# Fitting a minibinder to a Bradyrhizobium plasmid stabilization protein

How does a small protein grip a surface where oily side chains lie among charged ones? Covering hydrocarbon is generally favorable, but taking water away from a charge has a price. Our target, a plasmid stabilization protein from Bradyrhizobium, poses this problem across its helices and an adjoining strand.

Target sequence: MILLSRDAVEDVERLRIFLDRANPEAARRALALIWTGIERLQDFPALGMPTEDPDIRQIVLRFGASGYIVRYAILPETGNVLVTRVWHGREARV

Starting minibinder, 85 residues: SMEEKQRKLEEALEKMSKEELKKFVKKLEKRAERAVKEGKISKEEARFLISLLKSALAHKSPRLIAFAVTAGLPEEEIEEILEEL

A model of the two together, with the target as the first chain:
Amino acid sequence: MILLSRDAVEDVERLRIFLDRANPEAARRALALIWTGIERLQDFPALGMPTEDPDIRQIVLRFGASGYIVRYAILPETGNVLVTRVWHGREARV
Amino acid sequence: SMEEKQRKLEEALEKMSKEELKKFVKKLEKRAERAVKEGKISKEEARFLISLLKSALAHKSPRLIAFAVTAGLPEEEIEEILEEL
């Protein structure tokens, strides 16, 4: 199961606002594609790169010219993926 | 605005019991399935909505349910849901 922290909920809310600038249908499609990429973590939790935090991993999702950074933890008792952050763009890495 | 609709929906959901939230989410899942059959959303969009709703129930999060609805459904569907509340 994919779970979102409070910070991750706020991140996806801000992302929706950003994407809505194009149009609501485009935003809906982009969020669905991002979520599809996140769902792969259920089957491949080690897909992400380690971060400075030993409990946190990171993936980069690319859709067209856009990139998204997803940080997550793997909950050891359940195997659930806890998404902790979702950032838009290459500059989110800075 | 979509943010105002999300806040309005969240406020209504915060008044619901756990059992009412489960029933509401079940209705949303069925609405998403109909919307796919009617061509209003794609299968991928419905999968996103349903997956996020299941996560939201596991967390008992009205905020995440409200986000899922407003992020996963066309505006006309969201307005119908708000009118039903």

Every structure and change in binding here is computed, with nothing measured at the bench. Each mutant is compared with the best design so far, which we call the parent sequence.

## 1. L73R

Does L73R cost us any predicted binding?

Prediction: Yes, a great deal. The binder's loop residue Leu73 only grazes target Arg28, and with arginine there, no reliable complex emerges. Repulsion between the positive charges is a plausible cause. We keep leucine.

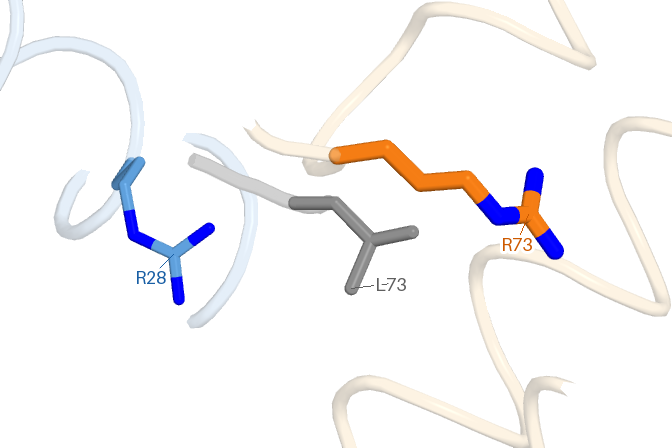
L73R beside target Arg28, with the old side chain gray, the new one orange and the target's residues blue. Throughout, dashed lines are the polar contacts of just the one model drawn; only those that persist from model to model count as bonds in the text.

## 2. L21R and H59N

Imagine a mutant carrying both L21R and H59N. How does its modelled affinity compare?

Prediction: Higher than the parent's. Binder position 21 makes no lasting target contact either way, and Asn59 rests against target Leu3 as histidine did. Elsewhere, binder Ser55 gains contact with target Trp35, and binder Leu64 with target Leu4. We cannot credit either swap alone, and both enter the parent sequence.

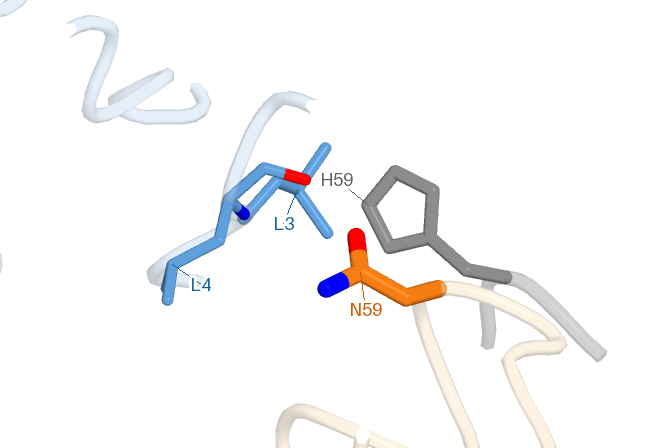
H59N with target Leu3 and Leu4.

## 3. A71F

Is A71F expected to hurt binding?

Prediction: Yes, badly. Ala71, in the binder's fourth helix, hardly reaches target Arg16, Arg28 and Leu31. Phenylalanine presses against all three, but binder Glu3 loses target Ile17, and binder Leu64 loses target Leu4. The ring may wedge the partners apart, and alanine stays.

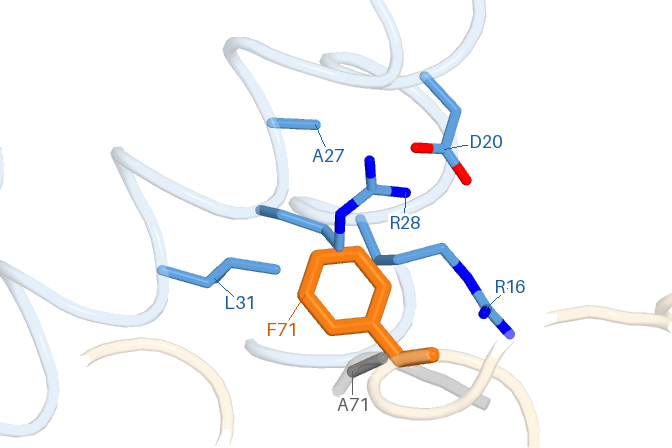
A71F among target Arg16, Arg28 and Leu31.

## 4. S51V

Classify the computed effect of S51V on affinity: enhancing, neutral or detrimental?

Prediction: Enhancing. Ser51, in the binder's third helix, hydrogen-bonds to target Trp35 and Glu39. Valine gives up those bonds and lies against the tryptophan. Other contacts shift too: binder Phe48, for example, trades target Ala32 for Val12. The broad indole ring probably suits a nonpolar neighbor, while water can replace exposed hydrogen bonds. Val51 joins the parent sequence.

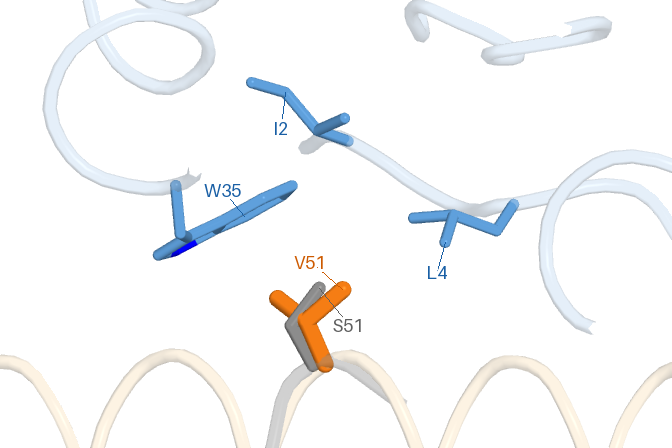
S51V near target Ile2, Leu4 and Trp35, with the old binder superimposed on the new pose.

## 5. F67R

Do we give up any predicted binding with F67R?

Prediction: Yes, the loss is large. Binder Phe67 covers target Val9, Val12, Glu13 and Arg16, whereas the arginine mutant cannot be placed with confidence. Although the glutamate offers an opposite charge, this patch seems to need a hydrophobic cover. We keep the ring.

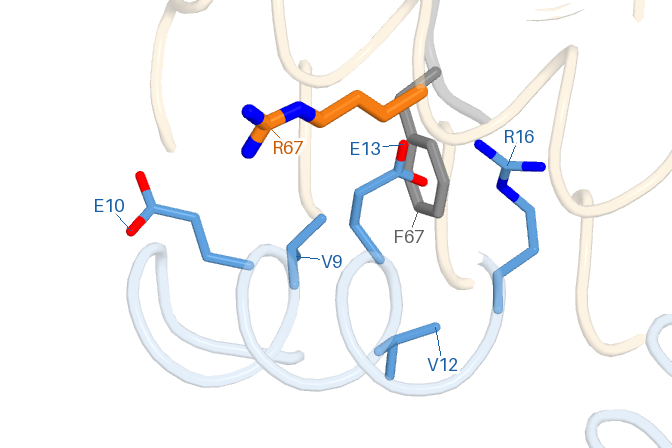
F67R with target Val9, Val12, Glu13 and Arg16.

## 6. I41V

Suppose the only difference is I41V. Where does the expected affinity fall?

Prediction: Below the parent's. Isoleucine and valine in this binder loop both just brush target Arg28, so the contacts do not explain the drop. Isoleucine remains.

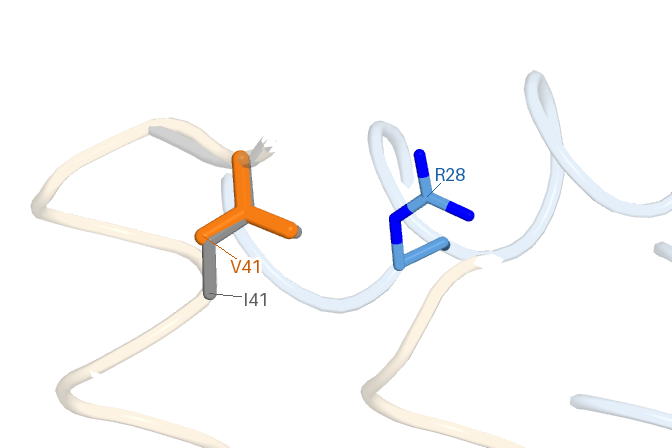
I41V near target Arg28.

## 7. R63Y and F67D

Do R63Y and F67D together harm modelled binding?

Prediction: Yes, severely. In the parent, binder Arg63 forms salt bridges with target Glu10 and Glu13, beside the patch under binder Phe67. The mutant has no dependable bound arrangement. Removing a positive charge and adding a negative one near glutamates looks unfavorable, as does uncovering the valines, but the swaps' effects cannot be separated. Neither is kept.

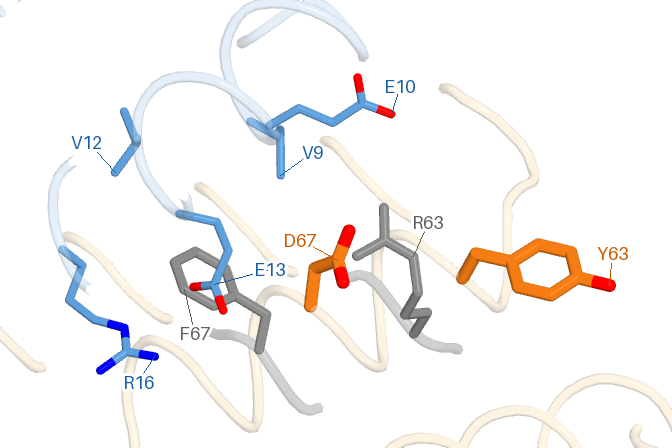
R63Y and F67D with target Val9, Glu10, Val12, Glu13 and Arg16.

## 8. L64H

Is L64H enhancing, neutral or detrimental for predicted affinity?

Prediction: Enhancing. Binder His64 touches target Arg6 and Val9, just as leucine did. Meanwhile, binder Arg63 no longer sits close to the like charge of target Arg6. Relief of that repulsion may explain the gain, and a polar ring may also suit these charged surroundings. His64 goes into the parent sequence.

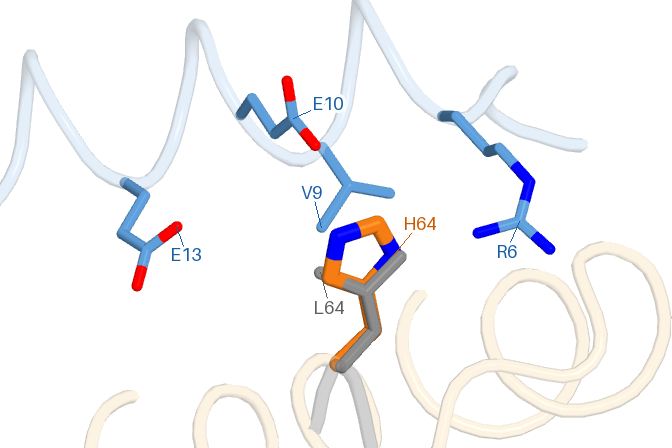
L64H with target Arg6, Val9, Glu10 and Glu13.

## 9. L52T

Does L52T carry a cost in computed binding?

Prediction: Yes, binding weakens. Either side chain only skims target Leu4, and binder His64 even gains contact with target Glu10. The contacts leave the loss unexplained, though threonine is generally a poorer helix former. We retain leucine.

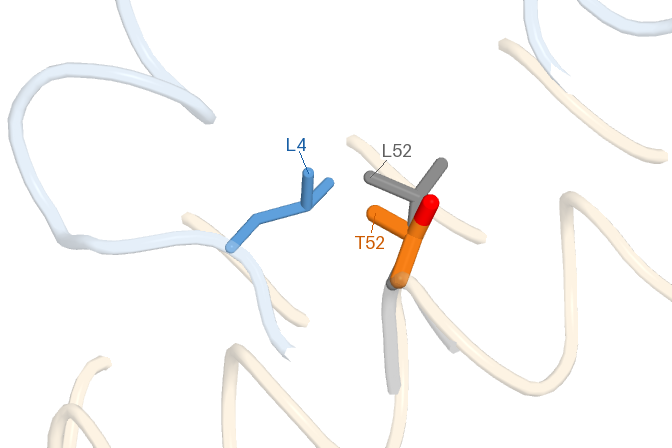
L52T near target Leu4.

## 10. S61E

Picture the parent sequence with S61E alone. How does its predicted affinity compare?

Prediction: Roughly unchanged. The binder's loop residue Ser61 scarcely meets target Arg6, while glutamate forms a salt bridge with it. Perhaps the attraction only repays the cost of displacing water and ordering flexible side chains. The swap is not carried forward.

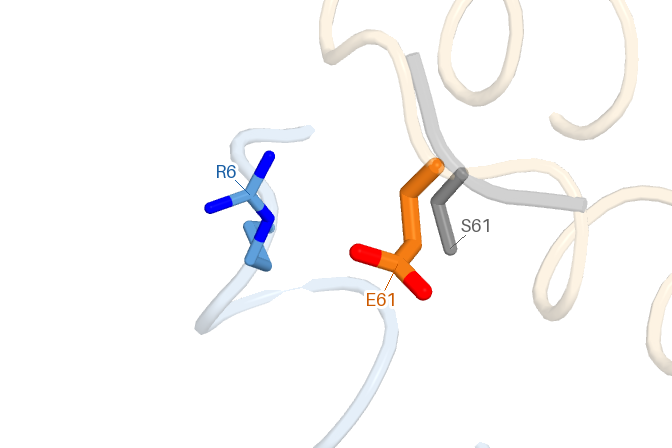
S61E beside target Arg6.

## 11. K60W and T70E

Does expected binding suffer with K60W and T70E?

Prediction: Yes, greatly. Binder Lys60 grazes target Arg6, and tryptophan finds no stable contact. Binder Thr70 hydrogen-bonds to target Arg16 through both backbone and side chain, and glutamate substitutes a salt bridge. Binder Gln6 and Asn59 also lose their hydrogen bonds to target Arg16 and Leu4, respectively. Either swap could be responsible, and we take neither.

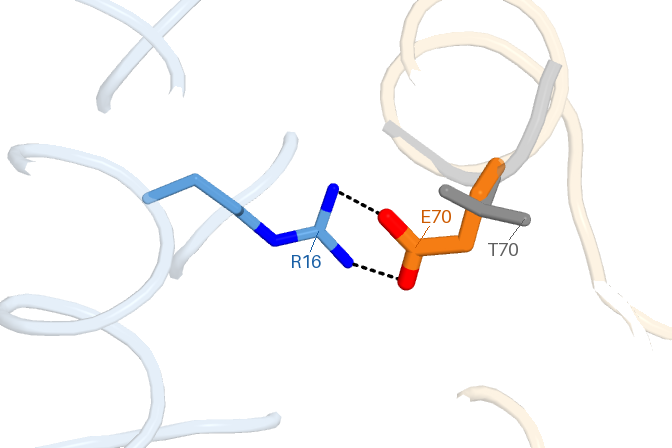
T70E beside target Arg16.

## 12. A71Q

How would you classify A71Q for modelled affinity: enhancing, neutral or detrimental?

Prediction: Detrimental. Glutamine outreaches alanine, hydrogen-bonding to target Arg16 and leaning on Arg28 and Leu31 as well. Yet target Arg16 loses its bonds to binder Gln6 and the backbone of binder Thr70. Since phenylalanine also fares poorly here, size is the likely problem. Alanine stays.

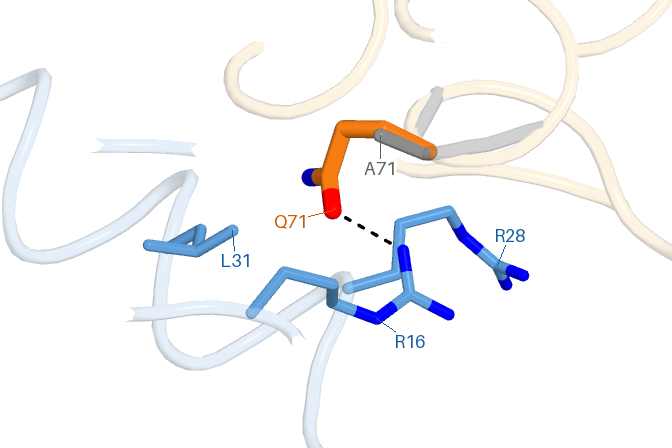
A71Q among target Arg16, Arg28 and Leu31.

## 13. R63L and T70I

Do R63L and T70I cost us any predicted binding?

Prediction: Yes, very much. Leucine cannot make binder Arg63's salt bridges to target Glu10 and Glu13, and isoleucine lacks the hydroxyl that binder Thr70 offers target Arg16. No convincing complex results. Those target charges probably need polar partners, though we cannot apportion the loss. The parent sequence stands.

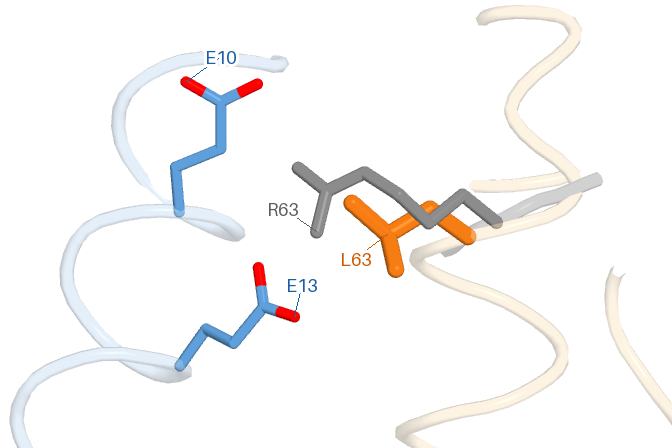
R63L near target Glu10 and Glu13, with the mutant superimposed on the earlier design's pose.

## 14. L52M

Imagine changing only L52M. What happens to computed affinity?

Prediction: It stays comparable. Where leucine skims target Leu4, methionine reaches target Val9 and Val12. Binder Phe67 loses its own contact with that Val9, so packing may simply be redistributed. We continue with leucine.

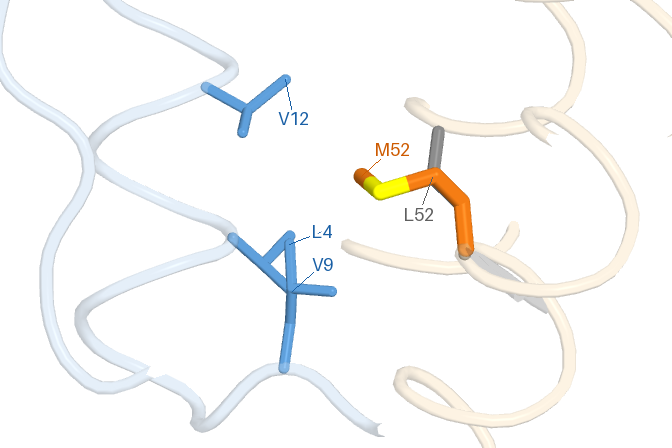
L52M with target Leu4, Val9 and Val12.

## 15. R47K and H64L

Are R47K and H64L predicted to hurt binding?

Prediction: Yes, sharply. Binder Lys47 preserves the salt bridge to target Glu39 but lacks arginine's packing against it. Binder Leu64, like histidine, touches target Arg6 and Val9. Undoing the gain of mutant 8 presumably contributes, while the lysine's own effect is untested. Both swaps are dropped.

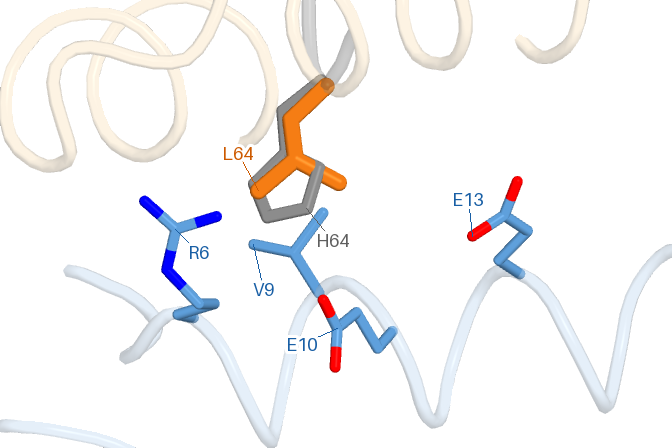
H64L with target Arg6, Val9, Glu10 and Glu13.

## 16. S61W

Enhancing, neutral or detrimental: what does S61W do to expected affinity?

Prediction: Strongly detrimental. Tryptophan lies against target Arg6, which serine hardly reaches, but the backbones of binder Asn59 and Thr70 lose their hydrogen bonds to target Arg6 and Arg16, respectively. Because glutamate is tolerated here, the ring's bulk is a likely cause. Serine remains.

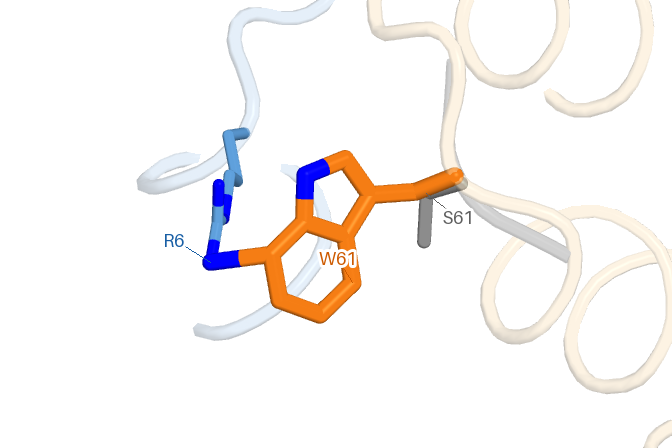
S61W beside target Arg6.

## 17. F48W

Do we pay for F48W in modelled binding?

Prediction: Yes, heavily. Binder Phe48 nestles among target Val12, Leu31 and Trp35. Tryptophan exchanges the Leu31 contact for target Leu4, and binder Glu44 and Glu45 lose touch with target Thr36 and Ala32. The larger ring appears to unseat this part of the helix. We keep phenylalanine.

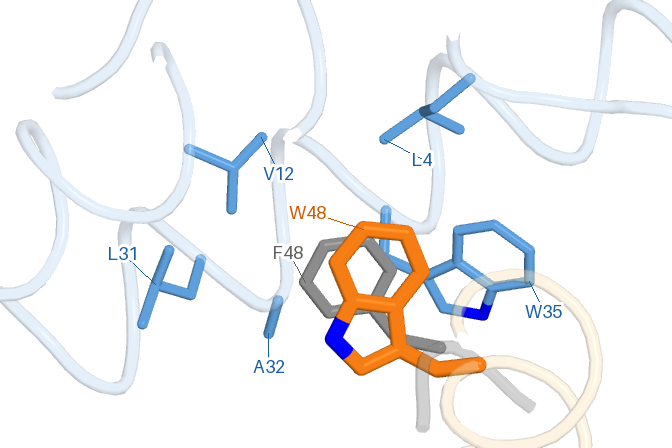
F48W among target Leu4, Val12, Leu31, Ala32 and Trp35.

## 18. N59W

Consider a mutant differing only by N59W. How does its predicted affinity compare?

Prediction: Far lower. Binder Asn59 hydrogen-bonds to the backbone of target Leu4 and, through its own backbone, to target Arg6. Tryptophan keeps the first bond and touches target Ser5 and Arg6, but loses the second. Binder His64 and Phe67 also lose packing, which suggests crowding. Asparagine stays.

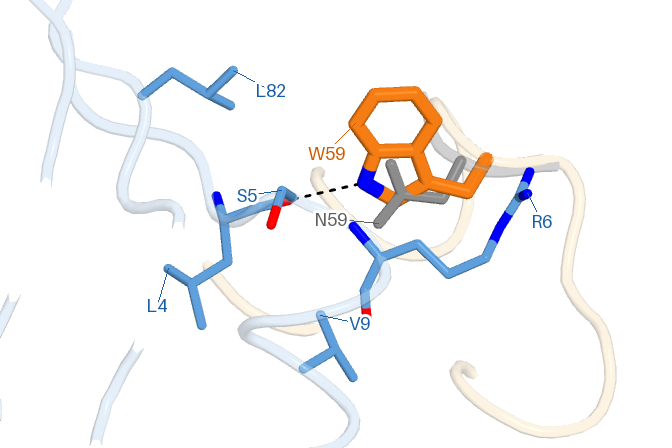
N59W with target Leu4, Ser5, Arg6 and Val9.

## 19. K40R

Does K40R hurt computed binding?

Prediction: No, it is essentially unchanged. Both side chains in this binder loop are positive and only brush target Arg28, so the interface probably notices little. The parent sequence keeps lysine.

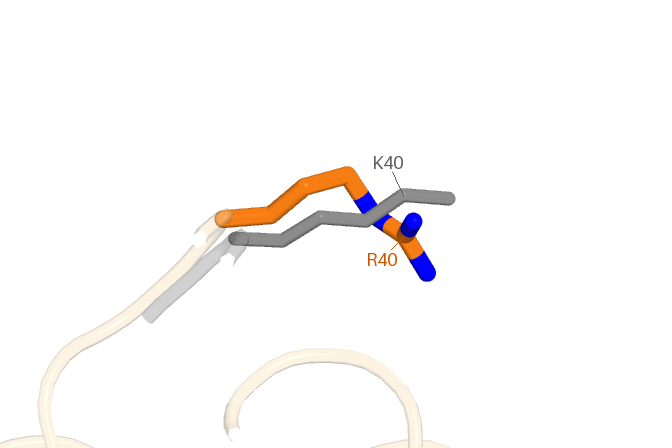
K40R, with no target residue near enough to draw.

## What does this target want?

The best design is mutant 8, which carries L21R, S51V, H59N and L64H. It is predicted to bind far better than the start, with a confidently modelled interface.

Final sequence: SMEEKQRKLEEALEKMSKEERKKFVKKLEKRAERAVKEGKISKEEARFLIVLLKSALANKSPRHIAFAVTAGLPEEEIEEILEEL

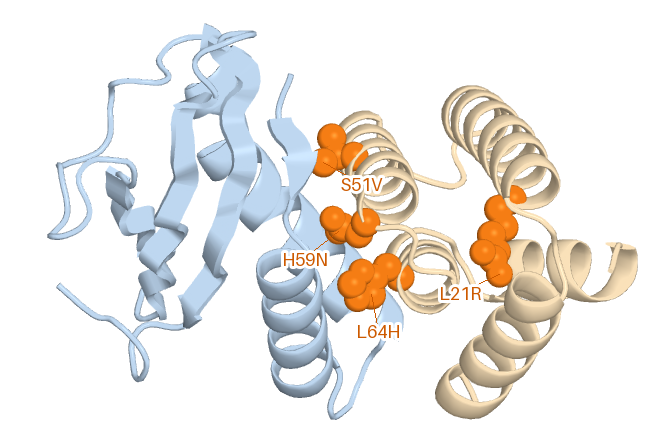
The final complex, with the target pale blue, the binder pale orange and the side chains changed from the start as orange spheres.

The predictions favor a closely fitted hydrophobic center on the binder's third and fourth helices. That means phenylalanine at 48 against target Val12, Leu31 and Trp35, valine at 51 on the same tryptophan, and phenylalanine at 67 over target Val9 and Val12.

Around this center, they favor polar partners for the target's charges. Binder Arg63 pairs with target Glu10 and Glu13, binder Arg47 with target Glu39, and binder Glu45 with target Arg28, while binder Gln6 and Thr70 hold target Arg16, although no single swap tests these pairings. Near target Leu4 and Arg6, the favored binder has a compact, hydrogen-bonding Asn59 and histidine at 64.

The predictions argue against charge at binder position 67, arginine at 73, tryptophan at 48, 59 or 61, enlarging Ala71, and shortening Ile41 or Leu52. On this surface, a new contact deserves little trust until we see what it displaces.